User: The target is a bacterial lysozyme inhibitor LprI-like N-terminal domain-containing protein: MKVALLGAALLLTASQTAWAAQACGDKTSQTEMNVCAAGEYKQADAQLNARYKQLQSRLKGDEVAAKRLVAAQRAWIGFRDADCQFSTGASEGGSLHGFVLSNCLTGKTQARSAEFDKLLNCPEGDTRCPVPPAP

The starting minibinder is: DEDDGSYTITLTVRDPKGKTKPVTFTVPADATAEEGAEKVIDYLRENPGVRPRDLEIEANPGATVDVAELFNLIYQYLLQRQ

Structure prediction before any mutation:
Amino acid sequence: MKVALLGAALLLTASQTAWAAQACGDKTSQTEMNVCAAGEYKQADAQLNARYKQLQSRLKGDEVAAKRLVAAQRAWIGFRDADCQFSTGASEGGSLHGFVLSNCLTGKTQARSAEFDKLLNCPEGDTRCPVPPAP
Amino acid sequence: DEDDGSYTITLTVRDPKGKTKPVTFTVPADATAEEGAEKVIDYLRENPGVRPRDLEIEANPGATVDVAELFNLIYQYLLQRQ
């Protein structure tokens, strides 16, 4: 009787829950969670890097803007690392630390990717956008 | 007698004197991650000397709740109370 299931509410819940659950939700030991969270950070970092490369490509021919992007990204990396070290410092030296540090880094990295997505997808005609549309 | 699909959360806690001991919480099968985390947070409220570096958290194998979400909720509480 494996039915089709229990309805639309189940589908909505499964969609949100599956995202979180498939990330690291089936890990039940601290060691497994730490490894999984580190992997999530590596994926978030790769996604940010892809967007950063797209921004650099859009800024070919505008060397001033390109240098400003490099400087902004370097400053952001320093902030991300220092802020996560500060906010997770209470756990440093304990087994929980790798999990919470990776989660902090992932959250900040995903937020930065979202900022880059906005720059890559500025509304047409927005003269305040520092990034031109794709060629 | 808790064989109805409930799950357990175990904290291994190091006290200020350096001794470690497990603290175990049984959570009903239908509890959300928030409800499971609340049981642990109630304990931590009554034990303000427990530091994040003194703590290891695990759930029994096969627990069906989103254990990572549960641990994140507990950790957010620990950050806020520092």

Where do they meet?

Advisor: The binder's third strand runs along target T28 and Q30, while its second helix meets target M33, S91, F99 and V100. Its loops reach residues including target C24 and A90. All structures and binding outcomes here are computer predictions, not measurements.

User: How do L to H at position 55 and Q to N at position 82 fare?

Advisor: Binder L55, in the third strand, grazes target S95 and L96, and terminal Q82 rests on target A90. Predicted binding is weaker. The variant cannot be placed reliably, so neither change can be singled out.

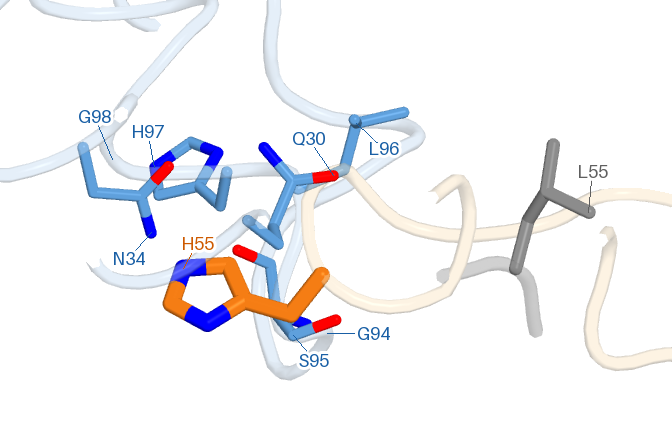
L to H at position 55, overlaid on the earlier pose near target S95 and L96, with the old side chain gray, the new orange and the target blue. Dashes in these pictures mark polar contacts in a single prediction; the discussion ignores those that don't recur across predictions.

User: What about E to D at position 58 with F to P at position 71?

Advisor: The binder's strand residue E58 skims target T28 and S29; helical F71 contacts target M33 and F99. The calculation favors the pair, making it the running best. D58 meets target S29 and hydrogen-bonds to the Q30 backbone, while P71 keeps target F99. Binder I57 gains a backbone pairing with target Q30, and binder Y75 bonds to the target backbone at S87 and T88, though packing against T28 is lost. Smaller side chains may allow closer seating.

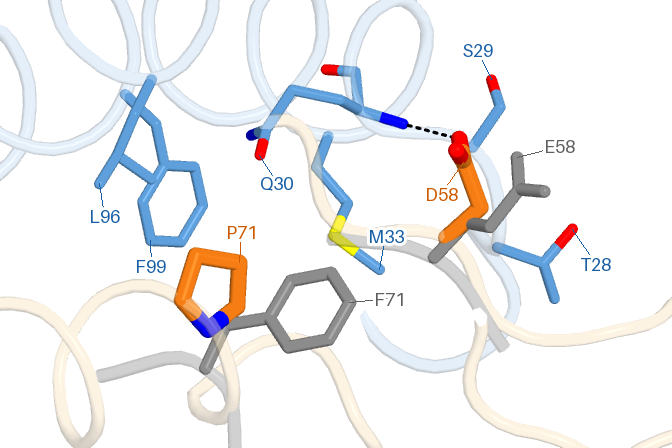
E to D at position 58 and F to P at position 71, with target S29, Q30 and F99.

User: R to E at position 53 and Y to N at position 75?

Advisor: Binder loop residue R53 bonds to the target's A90 backbone and touches S91. Binder Y75, besides its hydrogen bonds, lies against target T88, S91, L96 and V100. Predicted binding is far weaker, with no dependable placement. Charge reversal, loss of the ring, or both could be responsible.

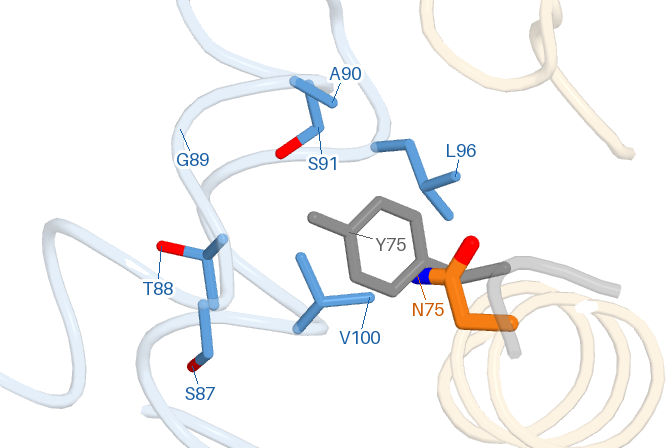
Y to N at position 75, overlaid on the earlier pose near target T88 and V100.

User: I to H at position 57?

Advisor: Binder I57 bonds through its backbone to target Q30. The change is disfavored, and the pose is uncertain. Histidine has the same backbone groups, so isoleucine's hydrophobic, strand-favoring side chain may help position them.

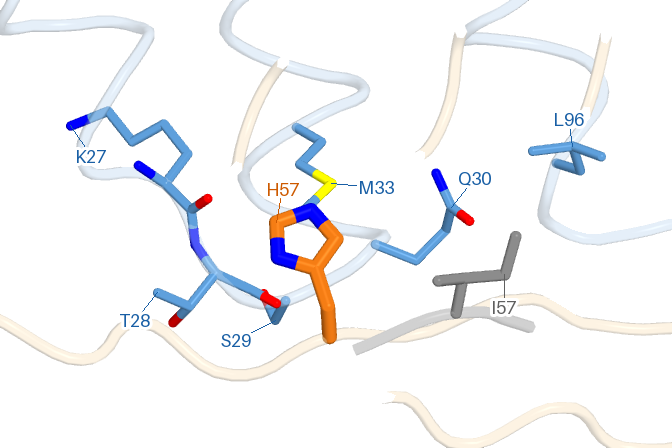
I to H at position 57, overlaid on the earlier pose near target Q30 and L96.

User: R to Q at position 53, I to L at position 57 and D to E at position 66?

Advisor: Binder R53 contacts target A90 and S91, I57 pairs with target Q30, and loop residue D66 brushes target A21 and G25. The calculation strongly disfavors the set and gives no trustworthy pose to explain why.

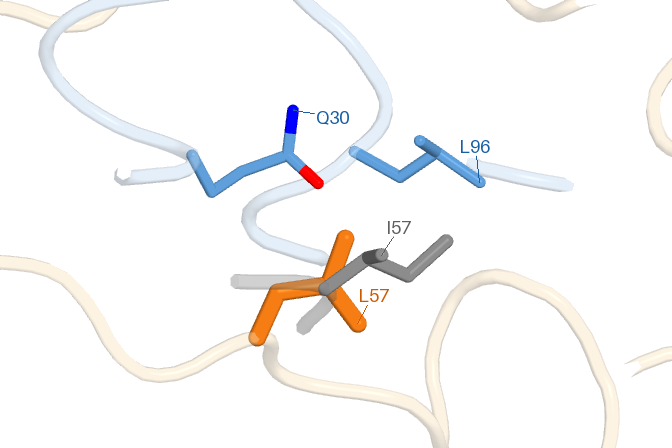
I to L at position 57, overlaid on the earlier pose beside target Q30 and L96.

User: D to E at position 58 and N to F at position 72?

Advisor: Binder D58 engages target S29 and Q30; helical N72 lightly touches target F99, V100 and N103. Predicted binding is much weaker, without a settled pose. Both side chains grow, so crowding is plausible.

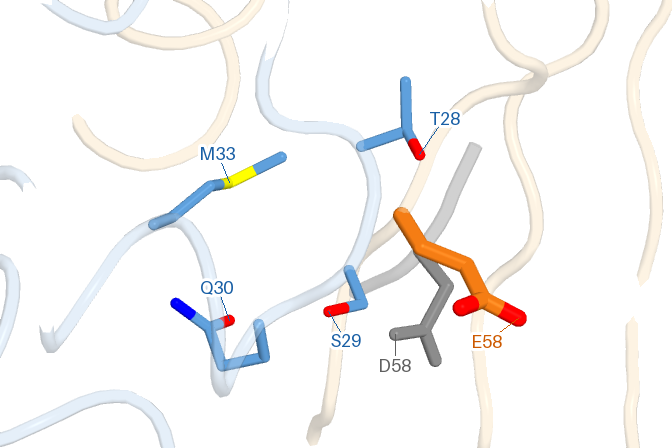
D to E at position 58, with target S29 and Q30.

User: G to A at position 36?

Advisor: G36, in the binder's first helix, makes no lasting target contact. Predicted binding is stronger, and the change is kept. Alanine makes none either, and binder L55 loses a backbone bond to target S95. Contacts don't explain the gain; alanine may stabilize the helix.

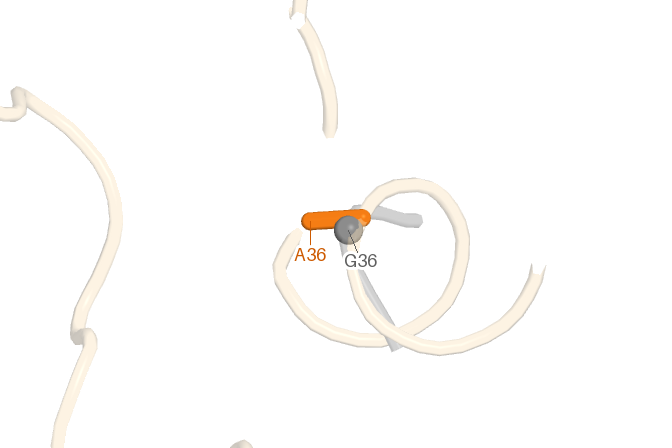
G to A at position 36, with no target residue nearby.

User: N to Y at position 72 and Y to F at position 75?

Advisor: Binder N72 now hydrogen-bonds to target N103, and Y75 to the target backbone at S87 and T88. The pair is disfavored by the calculation. Y72 only grazes the target, while F75 keeps its packing but lacks the bonding hydroxyl. Either polar loss could matter.

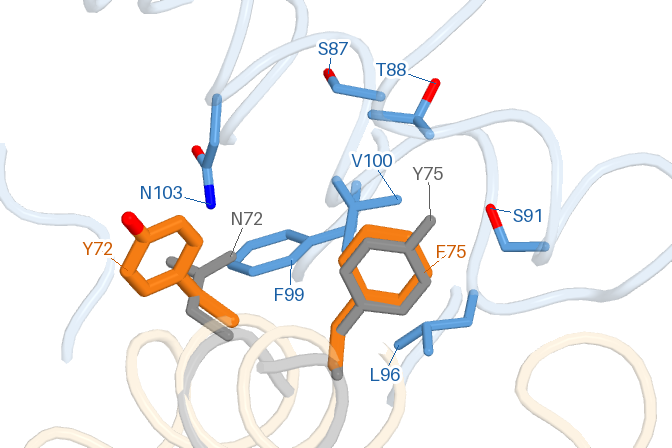
N to Y at position 72 and Y to F at position 75, with target S87, T88 and N103.

User: I to R at position 41, N to S at position 60 and E to Q at position 69?

Advisor: The binder's helical I41 and E69 have no steady partners, and loop residue N60 skims target T28. Predicted binding strengthens, so all three join the running best. S60 still skims T28, Q69 brushes target A21, and R41 stays uninvolved. Target L96 trades contact with binder Y75 for I57. These small shifts leave the cause unclear.

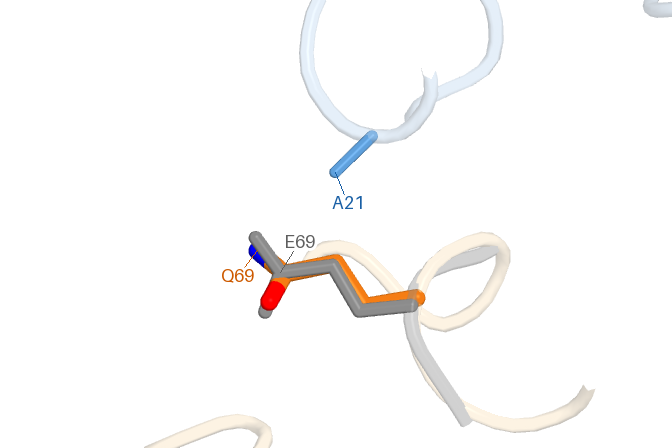
E to Q at position 69, with target A21.

User: P to K at position 61 and Y to V at position 75?

Advisor: Binder loop residue P61 grazes target T28, while Y75 sits among target S87, T88, A90, S91 and V100. Predicted binding falls sharply. K61 has no steady contact, and V75 scarcely reaches the target. Losing tyrosine's ring and hydrogen bonds is the likelier cause, though it isn't isolated.

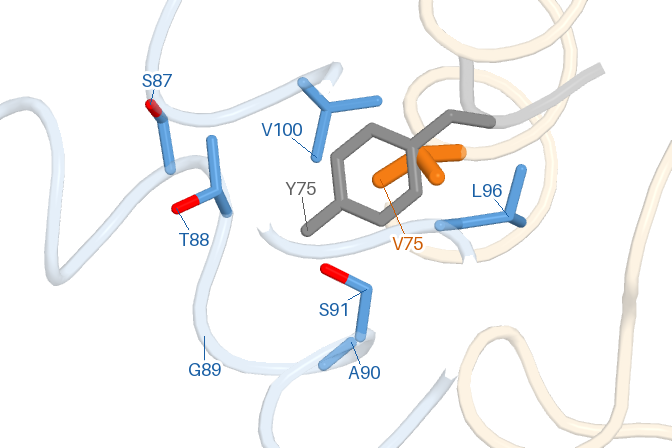
Y to V at position 75, with target S87, T88, S91 and V100.

User: D to L at position 66 and A to I at position 68?

Advisor: In the binder's loop, D66 brushes target Q22 and G25, and A68 rests against target C24. The calculation strongly disfavors this. I68 keeps C24, but L66 disengages and binder I57 loses its backbone pairing with target Q30. Added bulk may displace the strand.

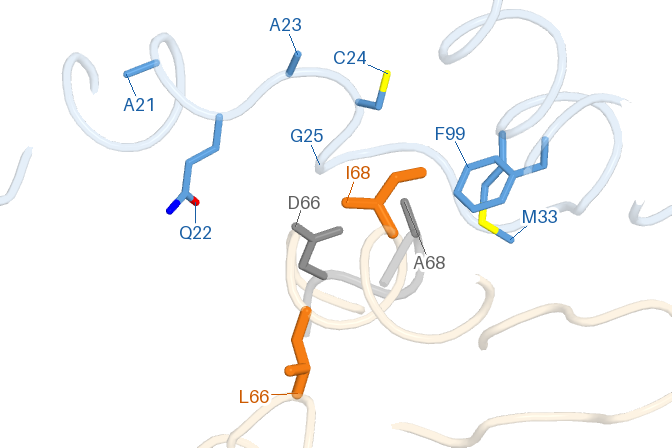
D to L at position 66 and A to I at position 68, with target Q22, C24 and G25.

User: A to K at position 59?

Advisor: Binder strand residue A59 lies against target T28, pairing backbones. Predicted binding is about the same, so the running best stands. K59 keeps the pairing, bonds to the target's K27 backbone and reaches M33, but binder N72 loses target F99, perhaps offsetting the gains.

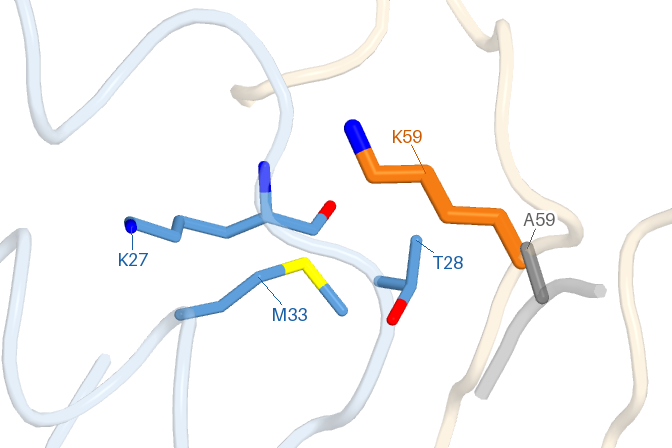
A to K at position 59, with target K27, T28 and M33.

User: V to L at position 65 and D to N at position 66?

Advisor: Both binder loop residues skim target G25, and D66 also target Q22. Predicted binding is essentially unchanged, and neither is kept. N66 settles against G25 while L65 remains peripheral, suggesting this edge tolerates these similar side chains.

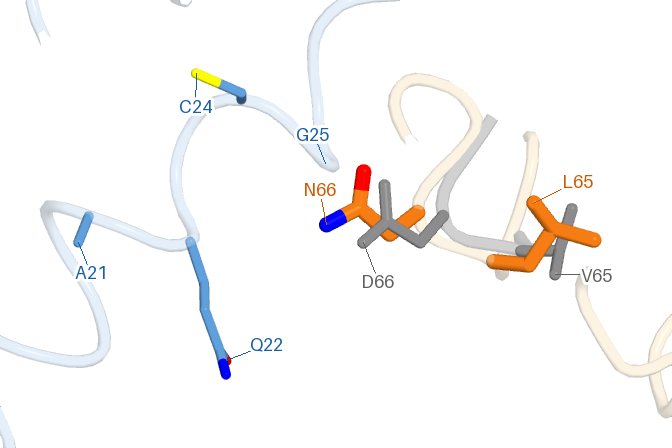
V to L at position 65 and D to N at position 66, with target Q22 and G25.

User: T to I at position 10 with A to K at position 59?

Advisor: T10, in the binder's first strand, has no steady target contact; A59 pairs with target T28. The calculation favors this combination, which becomes the running best. K59 bonds to the target backbone at G25, K27 and T28 and touches M33. Since lysine alone is neutral, I10 appears to help, at least alongside it. It stays off the interface and may steady the sheet.

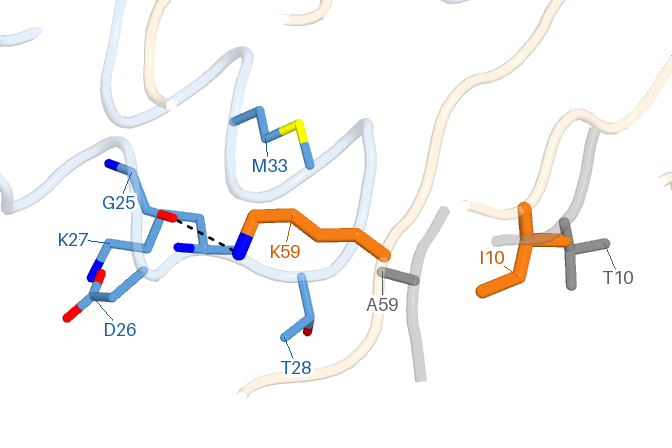
T to I at position 10 and A to K at position 59, with target G25, K27 and M33.

User: N to G at position 72?

Advisor: Binder N72 leans on target N103. Predicted binding is far weaker. G72 loses that contact and merely grazes target F99. Glycine probably both leaves a gap and loosens the helix.

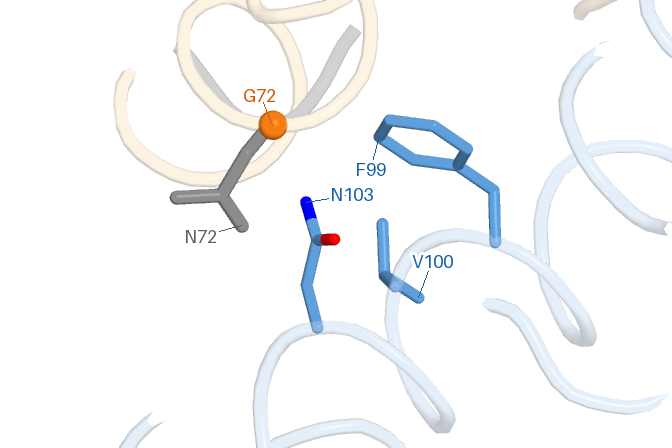
N to G at position 72, with target F99 and N103.

User: K to E at position 59, D to E at position 66 and Q to S at position 69?

Advisor: Binder K59 engages target G25, K27, T28 and M33, D66 meets target Q22, and Q69 skims target N103. The set is heavily disfavored, with no reliable pose. Glutamate's side chain cannot donate hydrogen bonds to backbone carbonyls as lysine's can, which may contribute.

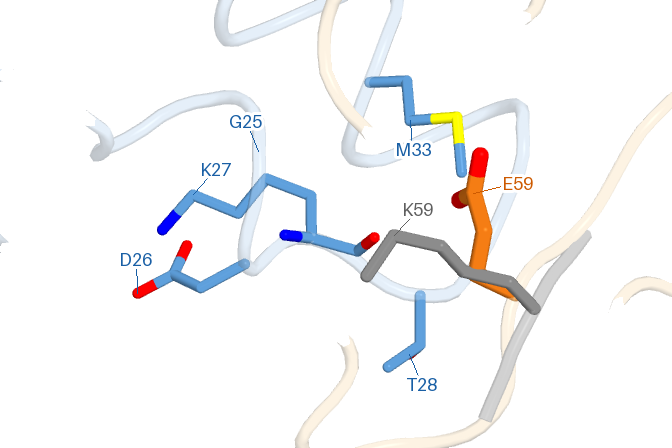
K to E at position 59, overlaid on the earlier pose near target G25 and K27.

User: T to D at position 64 and L to N at position 79?

Advisor: Binder loop residue T64 has no lasting contact, and helical L79 brushes target S87 and A90. Predicted binding drops steeply. Contacts at both positions are unchanged, though binder I57 loses target L96. That explains little; the binder's own fold may suffer.

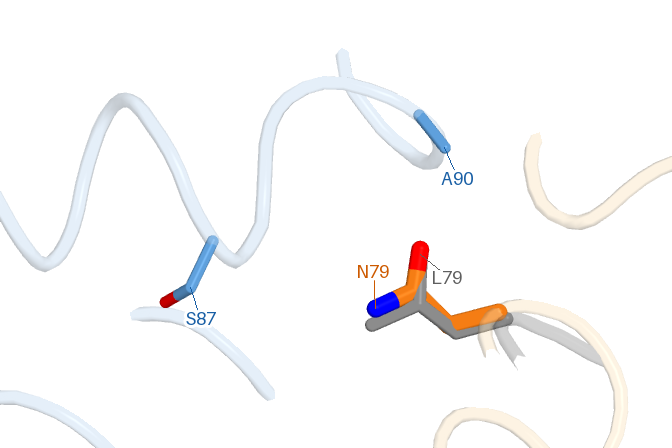
L to N at position 79, with target S87 and A90.

User: K to A at position 59 and P to F at position 71?

Advisor: Binder K59 holds target G25, K27, T28 and M33, and P71 touches target F99. Restoring the starting residues makes predicted binding much weaker. A59 retains only T28. F71 adds target Q30 and M33, but binder I57, A68 and N72 lose packing, so the ring may prop the surfaces apart. Either change could contribute.

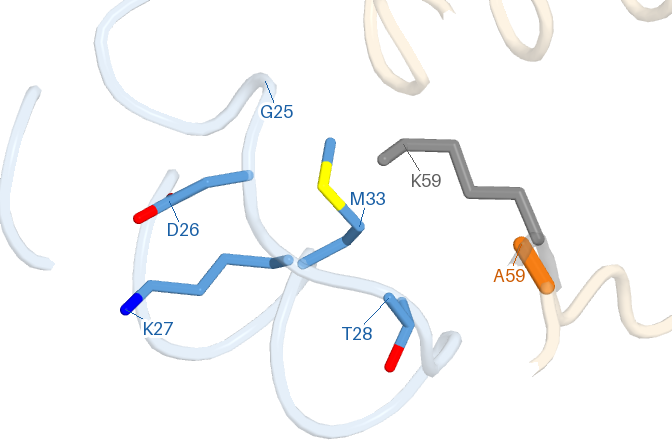
K to A at position 59, with target G25, K27, T28 and M33.

User: Which design is best overall?

Advisor: The design from round 14, whose predicted binding is far stronger than the start's, with a confidently modelled interface. It carries I10, A36, R41, D58, K59, S60, Q69 and P71: DEDDGSYTIILTVRDPKGKTKPVTFTVPADATAEEAAEKVRDYLRENPGVRPRDLEIDKSPGATVDVAQLPNLIYQYLLQRQ

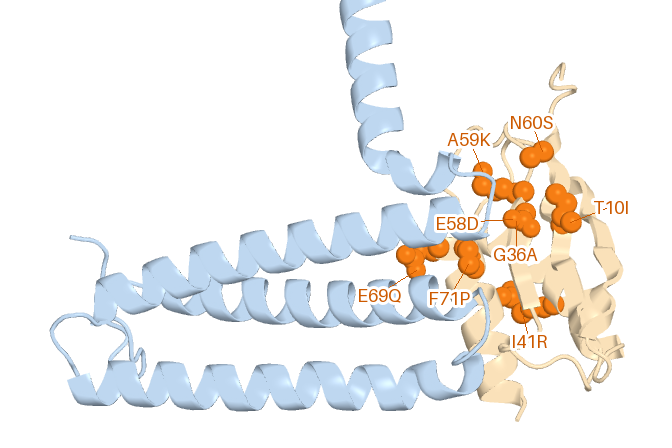
The final complex, target pale blue and binder pale orange, with changed side chains as orange spheres.

User: What does this target want from a binder?

Advisor: The predictions favor a strand that pairs with the target backbone at T28 and Q30, carrying hydrophobic I57, short D58 and a long hydrogen-bond donor, K59. On the binder's helix they favor compact P71 against target F99, polar N72 against target N103, and Y75, with its ring against target S91 and V100 and its hydroxyl toward S87 and T88. Binder R53 holds the target's A90 backbone. Away from the interface, A36 and I10 appear to support the fold.

They disfavor histidine at binder position 57 and glycine at 72. Less certainly, because the changes come in groups, they argue against replacing R53, L55, Y75 or L79, placing an acid at 59, or adding bulk at 58, 68, 71 or 72.